# Mutating an antibody Fv against HxlR

Target, the HTH-type transcriptional activator HxlR: MRVCSEGFDEAFIDENRDMYAISFTQYILSGRWKHFILWYLREGPRRYSDIKKYLGGLSQGSLTKQLRELEQDGVIQREVYPEVPPRVEYSLTDRGKKLLPILEKMEAFGREYGG

Starting Fv, with heavy (HC) and light (LC) chains each numbered sequentially: VH: EVQLVQSGAEVKKPGASVKVSCKASGYIFPPLGAYWVRQAPGQGLEWIGEINELLDRINFNEKFKSRATLTVDTSTSTAYLELSSLRSEDTAVYYCARDTSFDYWGQGTLVTVSS VL: DIQMTQSPSSLSASVGDRVTITCKASQNVEEMLAWFQQKPGKAPKGLIRSVDSLDSGVPSRFSGSGSGTDFTLTISSLQPEDFATYYCQQDFILPYTFGQGTKVEIK

In silico complex, binder last:
Amino acid sequence: MRVCSEGFDEAFIDENRDMYAISFTQYILSGRWKHFILWYLREGPRRYSDIKKYLGGLSQGSLTKQLRELEQDGVIQREVYPEVPPRVEYSLTDRGKKLLPILEKMEAFGREYGG
Amino acid sequence: EVQLVQSGAEVKKPGASVKVSCKASGYIFPPLGAYWVRQAPGQGLEWIGEINELLDRINFNEKFKSRATLTVDTSTSTAYLELSSLRSEDTAVYYCARDTSFDYWGQGTLVTVSS
Amino acid sequence: DIQMTQSPSSLSASVGDRVTITCKASQNVEEMLAWFQQKPGKAPKGLIRSVDSLDSGVPSRFSGSGSGTDFTLTISSLQPEDFATYYCQQDFILPYTFGQGTKVEIK
């Protein structure tokens, strides 16, 4: 699980458990590319280069950081296939697949007010 | 404030085992993973392995796989590296991190293996 | 295993100098290349991830560049606190591996 050094103290969390749960989901999705990565992975495993192409090549830099954060948060996983050269793929975990209905609700809201 | 505190220095004989601890505090969302490296005297950094409890996954440098055990005790927010069948070349400072930012590291644990 | 080779292994420089350190991977590591700084007796500290993404609190005089197998760390104007050993690391393929380090010393 990805961790944050900022945010709520323990007493505040105990008194606001529903807001803490919402905040946890927000932290999983926090980042420029995370919702794009999760959405792209809904159809199956992808290589790093495929994800980079999907984002339009404009995602130079922090893409690998965001992939490591999603992996640490348990919503994607890396698989290394022992070939020459080695093939590395990313896919949604069962936990990550449970975020897809949330993204669908975000899409529905966006279509209603932004198109 | 995030802090990672490792257990104290250890002196061991060849063939013994050592267990190094890495306690995390100051995180809002307790870390469920750990990342371990070591550094022999006057040498560079060597990756040992990582554990991710959310993915039920442990990755090792193959060099250590038969002798190393990585665990996390979620109730105390403490990660452990246990290394068995110690040799003199295992003499090193062992460092932990608890997230992929690597902004926060333990202070290091010197393990000395001598007869 | 992916071998990470740094050049030079050490260098001497003066405050204000431009310092360039190279890191060569034995095979393509995509953009999964990080740089770390380590001072004597201290834990390593992250500087740069994803080739060129500065970690939080890292001064802008540090920059990274490169792709595939050839990578560079640049310090545009060396400061007294920058005298340290620098390591590159790939985290593309297990085992994740470090370069042998580059020691930057005061001239």
């Amino acid at each position: 699980m990805r961790v944050c050094s900022e945010g709520f103290d323990e007493a505040f969390i105990d008194e606001n458990r529903d807001m803490y749960a919402i905040s946890f989901t927000q932290y999983i999705l926090s980042g420029r590319w995370k919702h794009f990565i999760l959405w792209y992975l809904r159809e199956g495993p992808r290589r790093y280069s495929d994800i980079k192409k999907y984002l339009g090549g404009l995602s130079q830099g922090s893409l690998t950081k965001q992939l490591r954060e999603l992996e640490q948060d348990g919503v994607i996983q890396r698989e290394v296939y022992p070939e020459v050269p080695p093939r590395v793929e990313y896919s949604l975990t069962d936990r990550g697949k449970k975020l897809l209905p949330i993204l669908e609700k975000m899409e529905a809201f966006g279509r209603e007010y932004g198109g | 404030e995030v802090q990672l505190v490792q257990s104290g220095a250890e002196v061991k004989k060849p063939g013994a085992s050592v267990k190094v601890s890495c306690k995390a505090s100051g995180y809002i969302f307790p870390p469920l993973g750990a990342y371990w490296v070591r550094q022999a005297p006057g040498q560079g950094l060597e990756w040992i392995g990582e554990i991710n409890e959310l993915l039920d996954r442990i990755n090792f440098n193959e060099k250590f796989k038969s002798r190393a055990t990585l665990t996390v005790d979620t109730s105390t927010s403490t990660a452990y590296l246990e290394l068995s069948s110690l040799r003199s070349e295992d003499t090193a400072v062992y460092y932990c991190a608890r997230d992929t930012s690597f902004d926060y590291w333990g202070q290091g644990t010197l393990v000395t293996v001598s007869s | 295993d992916i071998q990470m080779t740094q050049s030079p292994s050490s260098l001497s420089a003066s405050v204000g100098d431009r310092v360039t350190i190279t890191c060569k991977a034995s095979q393509n590591v995509e953009e999964m290349l990080a740089w770390f700084q380590q001072k004597p007796g201290k834990a390593p500290k992250g500087l740069i991830r994803s080739v060129d993404s500065l970690d939080s609190g890292v001064p802008s005089r540090f920059s990274g560049s490169g792709s595939g197998t050839d990578f560079t760390l640049t310090i545009s104007s060396l400061q007294p606190e920058d005298f340290a050993t620098y390591y590159c690391q790939q985290d593309f393929i297990l085992p994740y591996t470090f370069g042998q380090g580059t020691k930057v010393e005061i001239k």

All structures here are computed, as is every judgment that a mutation strengthens, weakens or preserves binding; nothing was measured.

## HC CDR1 and the target helices

The mutant HC p.Gly33Tyr + HC p.Thr100Val + LC p.Tyr96Trp has much higher predicted affinity than the starting design and becomes the parent. HC Tyr33 reaches target Gln72, which glycine could not (residues without HC or LC are the target's). HC Val100 gives up threonine's side-chain hydrogen bond to Gln72 but keeps the backbone one, and packs against Glu69 as well as Arg68 and Gln72. LC Trp96 loses tyrosine's hydrogen bond to Arg78. Extra packing plausibly outweighs the lost bonds, though no single mutation can be credited.

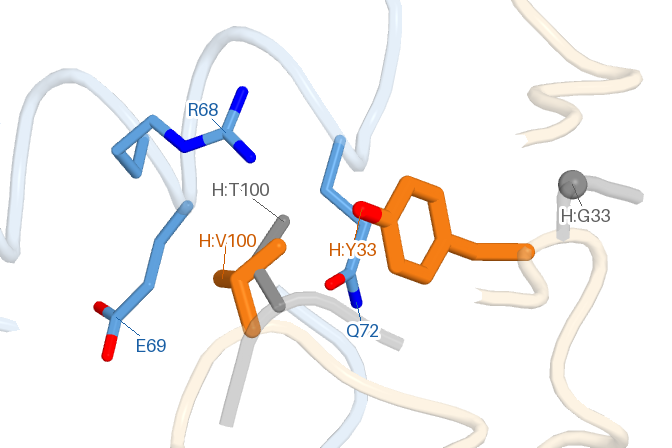
HC p.Thr100Val and HC p.Gly33Tyr near Arg68, Glu69 and Gln72, with old side chains gray, new ones orange and target residues blue. Dashes in these pictures mark polar contacts in a single prediction; the text counts only contacts that most of the models share.

As far as predicted binding goes, HC p.Phe29Glu + HC p.Pro30Tyr is highly detrimental. HC Phe29 lay against Tyr20, Ser23, Phe24 and Tyr27. Glutamate abandons that largely aromatic patch, pairs with Arg2 and sits near the like-charged Glu69. HC Tyr30 finds Arg2 and Gln72, but the pose shifts, and these contacts apparently cannot replace the ring.

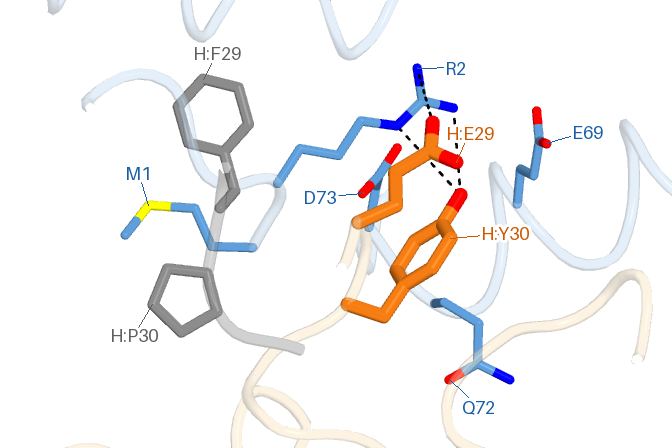
HC p.Phe29Glu and HC p.Pro30Tyr near Arg2, Glu69 and Gln72, with the parent overlaid on the new pose.

With HC p.Phe29Tyr + LC p.Leu94Val introduced, predicted affinity rises, and this mutant becomes the parent. HC Tyr29 keeps phenylalanine's packing and adds hydrogen bonds to the backbone of Tyr20 and Phe24. Neither residue at LC 94 makes a steady contact, so the hydroxyl is the likelier explanation.

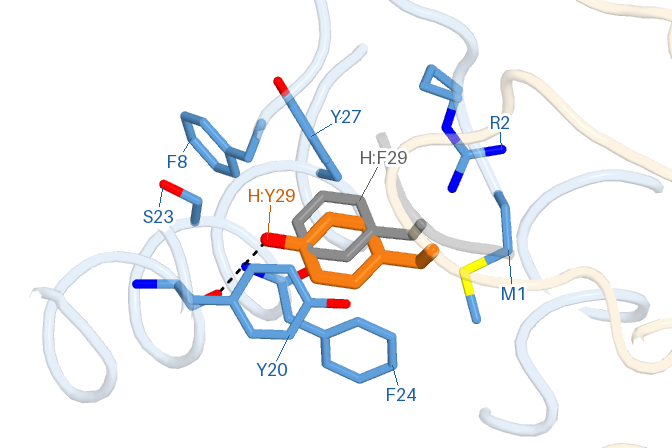
HC p.Phe29Tyr among Tyr20, Ser23, Phe24 and Tyr27.

## HC CDR2 and the LC loops

Carrying HC p.Leu55Phe + LC p.Ile93Leu, the binder is predicted to bind far worse than the parent. No reliable pose emerges. In the parent, HC Leu55 rests on Glu71 and Gly74, and LC Ile93 on Pro86 and Val88. A ring may be too bulky so close to the target backbone, or leucine's different branching may fit poorly.

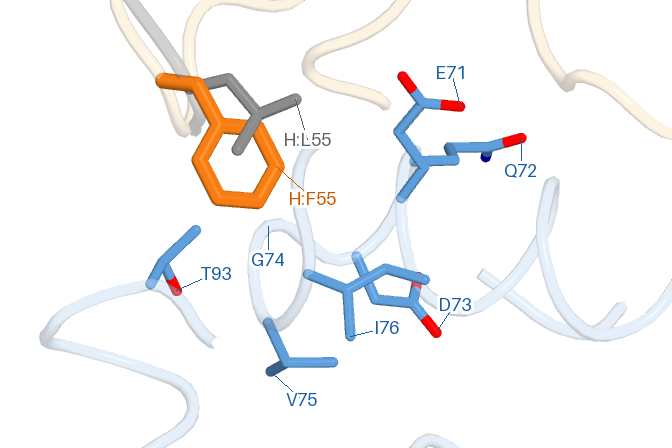
HC p.Leu55Phe near Glu71 and Gly74, overlaid on the parent's pose.

For HC p.Tyr29Phe + LC p.Asp91Glu + LC p.Trp96Tyr, modelled binding holds steady, and the parent stays. HC 29 loses its hydrogen bonds, while LC Tyr96 regains one to Arg78. LC Glu91 keeps the Arg68 salt bridge and reaches Thr64, but drops the backbone bond to Arg78. Gains and losses may cancel, or each may be small.

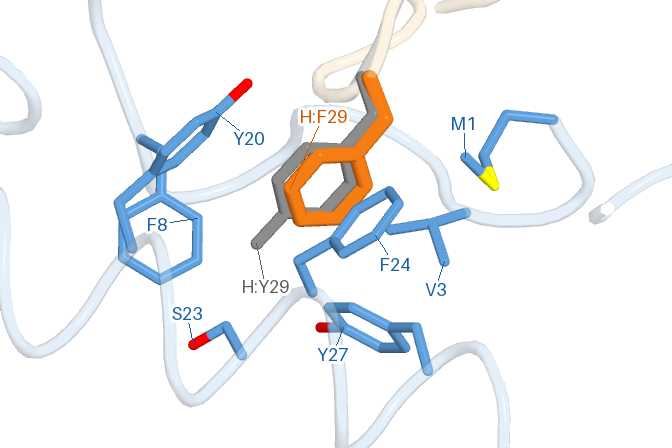
HC p.Tyr29Phe beside Tyr20, Ser23, Phe24 and Tyr27.

The mutant HC p.Arg98Asn + LC p.Glu30Arg has much lower predicted affinity than the parent. The complex cannot be placed with confidence. LC Glu30 packed against Tyr48, and arginine there could be repelled by nearby Arg47. HC Arg98 had no steady target contact, but may support CDR3 from its base.

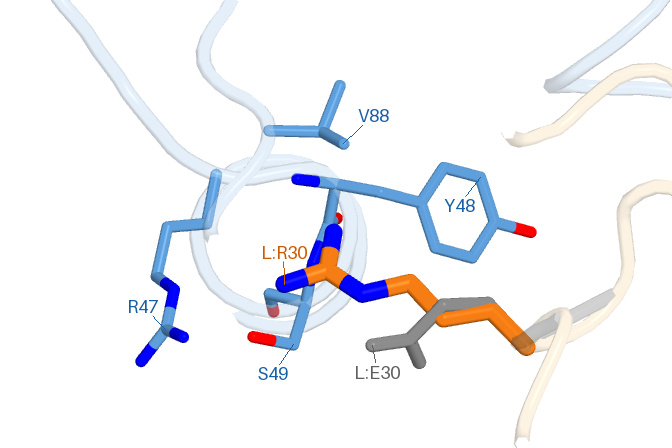
LC p.Glu30Arg near Arg47 and Tyr48, overlaid on the parent's pose.

## HC CDR3 and the surface around Arg68

In terms of computed binding, HC p.Leu55Tyr + HC p.Val100His is strongly detrimental. Again there is no dependable pose. Both mutations put rings where aliphatic side chains fitted, HC Leu55 against Glu71 and Gly74, and HC Val100 against Arg68, Glu69 and Gln72. Crowding at either site is plausible.

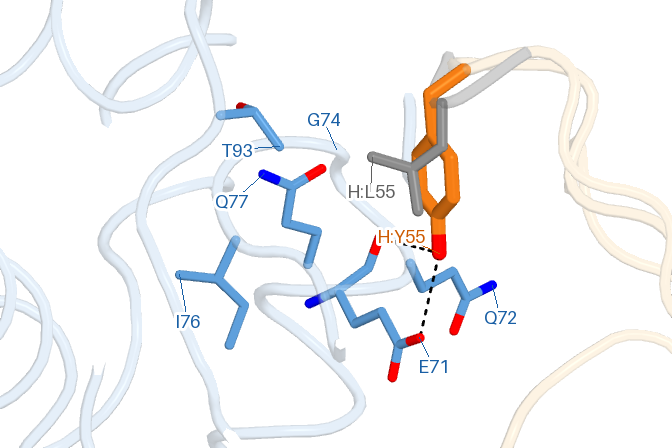
HC p.Leu55Tyr near Glu71, Gln72 and Gly74.

With HC p.Val100Met + LC p.Ser50Leu introduced, predicted affinity falls sharply. The binding mode is uncertain, leaving only the old contacts to go on. Methionine is longer and more flexible than the valine beside Gln72. LC Ser50, in CDR2, sat against Ser62 and hydrogen-bonded to Thr64, which leucine's side chain cannot do.

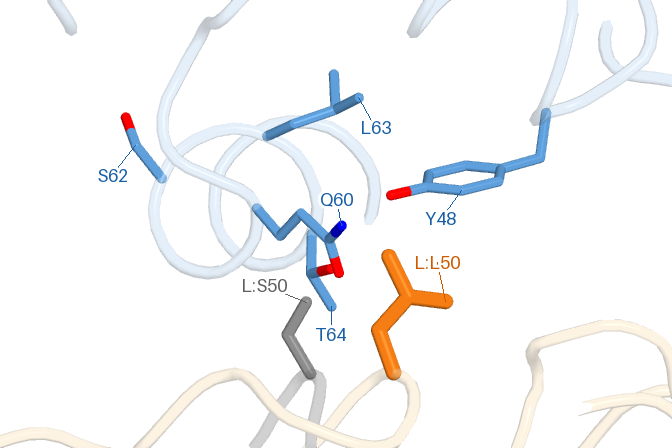
LC p.Ser50Leu near Tyr48, Ser62 and Thr64.

Carrying HC p.Pro30Met + HC p.Val100Arg, the binder is expected to bind much worse than the parent. HC Arg100 retains the backbone bond to Gln72, but loses valine's packing and brings positive charge close to Arg68, a likely penalty. The pose shifts, and HC Met30 only grazes the target's N-terminus.

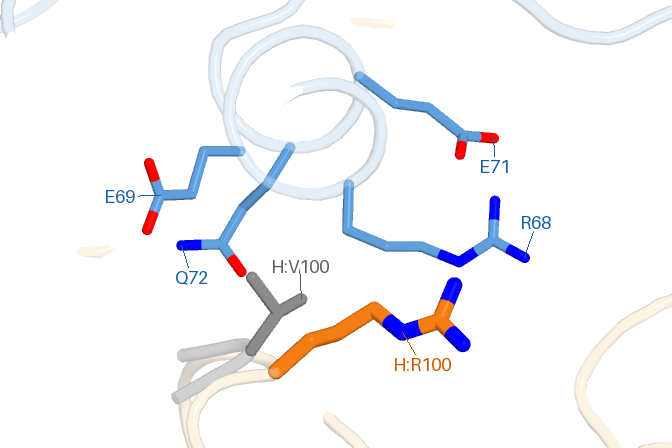
HC p.Val100Arg near Arg68, Glu69 and Gln72.

For LC p.Glu31Arg + LC p.Asp91Thr, modelled binding deteriorates badly. No credible pose remains. The pair removes the acidic partners in salt bridges from LC Glu31 to Lys52 and LC Asp91 to Arg68, and puts a positive charge near Lys52. Lost charge complementarity is the natural reading.

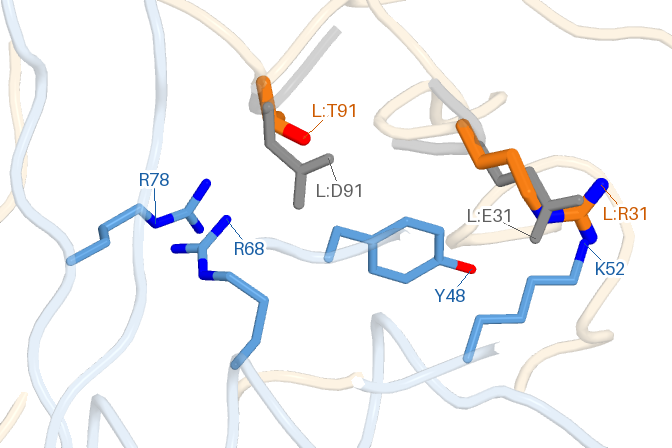
LC p.Glu31Arg and LC p.Asp91Thr near Tyr48, Lys52, Arg68 and Arg78, overlaid on the parent's pose.

## HC CDR2, Arg95 and neighboring loops

The mutant HC p.Tyr29Glu + HC p.Pro31Val + HC p.Leu54Tyr has lower predicted affinity than the parent. HC Glu29 touches only Phe24, losing the other packing and the hydrogen bonds. HC Tyr54 extends leucine's Asp73 contact to Gly74 and Arg95, while HC 31 contributes little either way. The missing ring at HC 29 probably dominates.

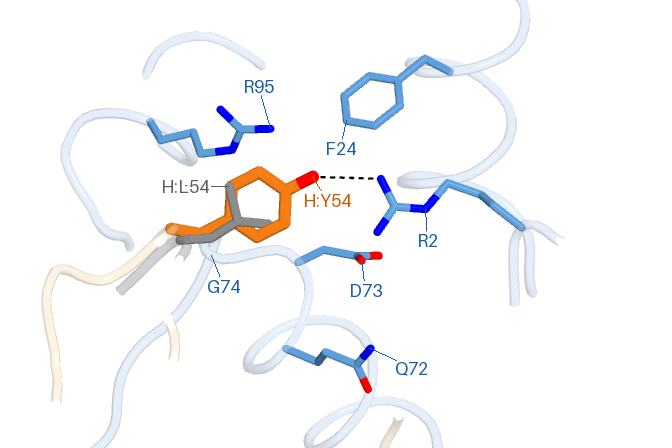
HC p.Leu54Tyr near Asp73, Gly74 and Arg95.

As far as predicted binding goes, HC p.Leu54Asn + LC p.Asp91Glu is beneficial, and this becomes the parent. HC Asn54 still packs against Asp73 and adds hydrogen bonds to Arg95 and the Gln72 backbone, suiting this polar corner. LC Glu91 reaches Thr64 while keeping both the Arg68 salt bridge and the backbone bond to Arg78. Either mutation may contribute.

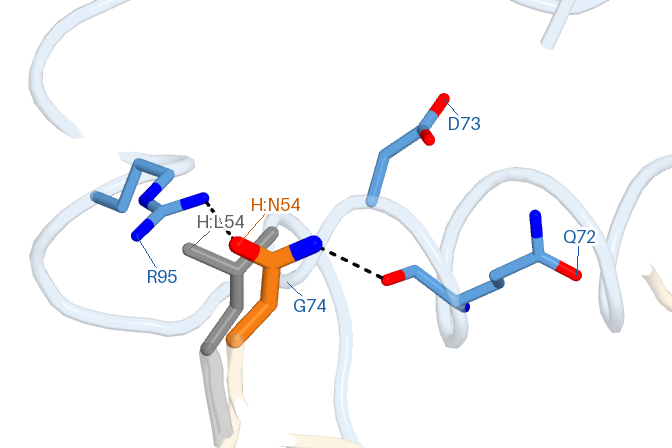
HC p.Leu54Asn near Gln72, Asp73 and Arg95.

With HC p.Tyr33Val + LC p.Ser50Asp + LC p.Ser53Thr introduced, computed affinity falls. HC Val33 still touches Gln72 but lacks the hydrogen bond that tyrosine makes to Arg68 in this parent. LC Asp50 bonds well around Ser62 and Thr64 yet loses Tyr48, and LC Thr53 loses serine's bond to the Gly61 backbone. Any of these could be responsible.

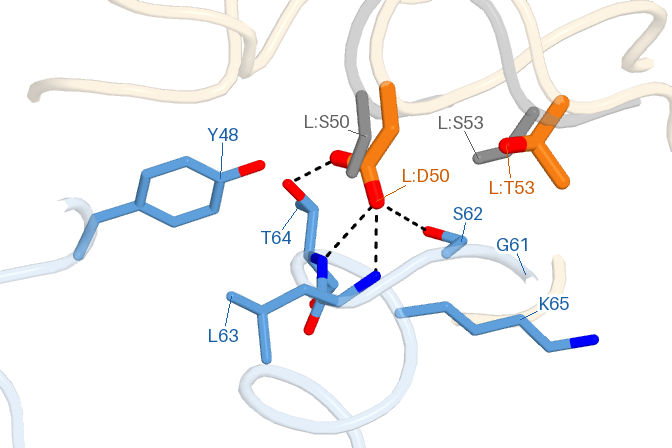
LC p.Ser50Asp and LC p.Ser53Thr near Tyr48, Gly61, Ser62 and Thr64.

Carrying HC p.Asn54Leu + LC p.Trp96Tyr, the binder is predicted to bind worse than the parent. HC Leu54 loses the bond to Gln72 and hydrogen-bonds to Arg95 only through its own backbone. LC Tyr96 trades packing against Arg68 and Arg78 for a hydrogen bond to Arg78. That same LC mutation appeared in a neutral mutant, which points tentatively to the loss of asparagine.

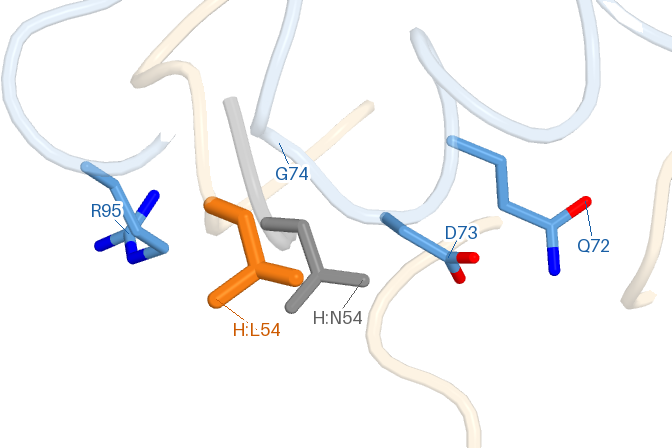
HC p.Asn54Leu near Gln72, Asp73, Gly74 and Arg95.

For HC p.Tyr33Ala + HC p.Asn54Leu, modelled binding deteriorates severely. No trustworthy pose is found. Alanine removes the side chain that bridged Arg68 and Gln72, and leucine removes the amide bonding to Gln72 and Arg95. The drop exceeds that of the previous HC Leu54 mutant, suggesting that HC Tyr33 matters.

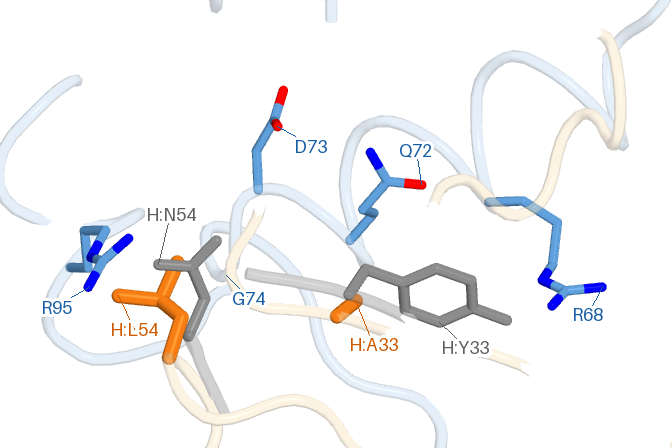
HC p.Asn54Leu and HC p.Tyr33Ala near Arg68, Gln72 and Arg95, overlaid on the parent's pose.

## LC CDR1 and the HC contacts

The mutant HC p.Tyr29Leu + LC p.Met32Ser has far lower predicted affinity than the parent. HC Leu29 keeps Tyr20 and Phe24 but loses Ser23, Tyr27 and the hydrogen bonds, so hydrophobicity alone may not suffice. LC Ser32 only brushes Thr64, whereas methionine spanned Tyr48 and Thr64.

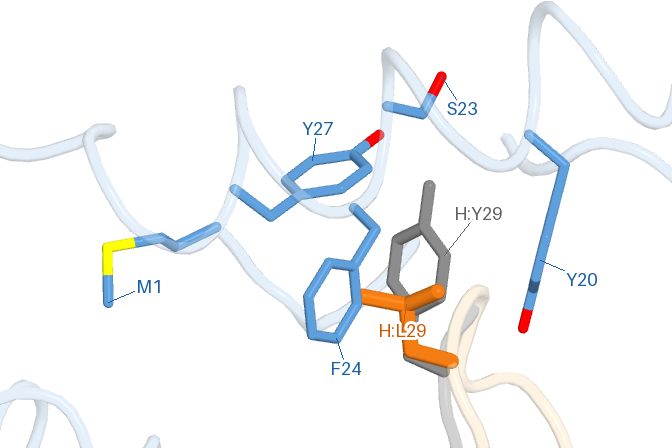
HC p.Tyr29Leu beside Tyr20, Ser23, Phe24 and Tyr27.

For predicted binding, HC p.Glu50Ala + HC p.Val100Asp + LC p.Met32Asp is highly detrimental. HC Ala50 forfeits a salt bridge to Arg68, and HC Asp100 holds Gln72 but no longer packs against Arg68 or Glu69. LC Asp32 gains salt bridges to Arg68 and Arg78 at the expense of methionine's packing. Evidently the new charge pairs do not compensate.

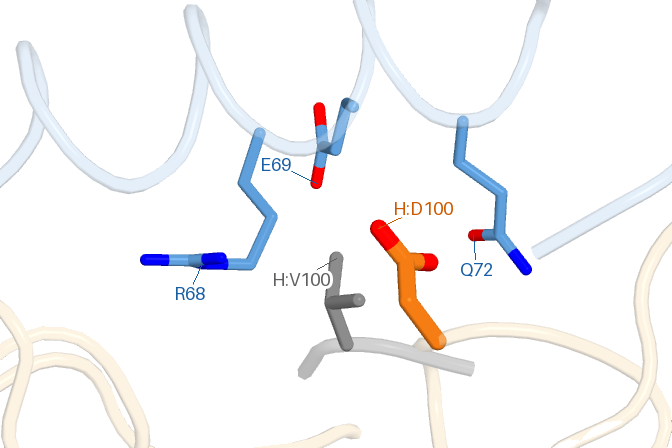
HC p.Val100Asp near Arg68, Glu69 and Gln72.

## What HxlR wants from a binder

The best design carries HC p.Phe29Tyr + HC p.Gly33Tyr + HC p.Leu54Asn + HC p.Thr100Val + LC p.Asp91Glu + LC p.Leu94Val + LC p.Tyr96Trp. It has a confidently modelled interface and is predicted to bind far better than the starting Fv.

Final sequence: VH: EVQLVQSGAEVKKPGASVKVSCKASGYIYPPLYAYWVRQAPGQGLEWIGEINENLDRINFNEKFKSRATLTVDTSTSTAYLELSSLRSEDTAVYYCARDVSFDYWGQGTLVTVSS VL: DIQMTQSPSSLSASVGDRVTITCKASQNVEEMLAWFQQKPGKAPKGLIRSVDSLDSGVPSRFSGSGSGTDFTLTISSLQPEDFATYYCQQEFIVPWTFGQGTKVEIK

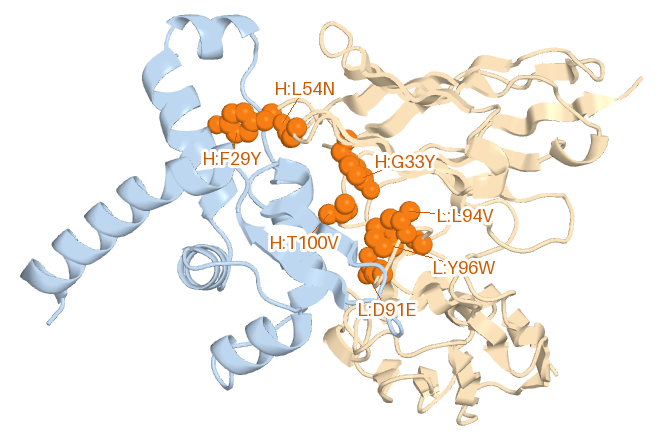
The final complex, with the target pale blue, the binder pale orange and the side chains that differ from the start as orange spheres.

Since mutations always came in groups, each preference is an inference. The predictions favor an aromatic ring at HC 29 against Tyr20, Phe24 and Tyr27, with tyrosine perhaps ahead of phenylalanine. Around Arg68 and Gln72 they favor tyrosine at HC 33, compact valine at HC 100, and acids at HC 50 and LC 91. LC 96 accommodates tryptophan or tyrosine beside Arg78.

Toward the edges, they favor asparagine at HC 54 for Gln72 and Arg95, leucine at HC 55, and glutamate at LC 31 for Lys52. Methionine at LC 32 and serines at LC 50 and 53 suit the surface running from Tyr48 to Thr64.

The predictions argue against rings at HC 55, larger or charged residues at HC 100, arginine at LC 30 or 31, and shrinking the side chains at HC 29, HC 33 or LC 32. Above all, they favor keeping the packing intact: mutants that traded it for new salt bridges fared much worse.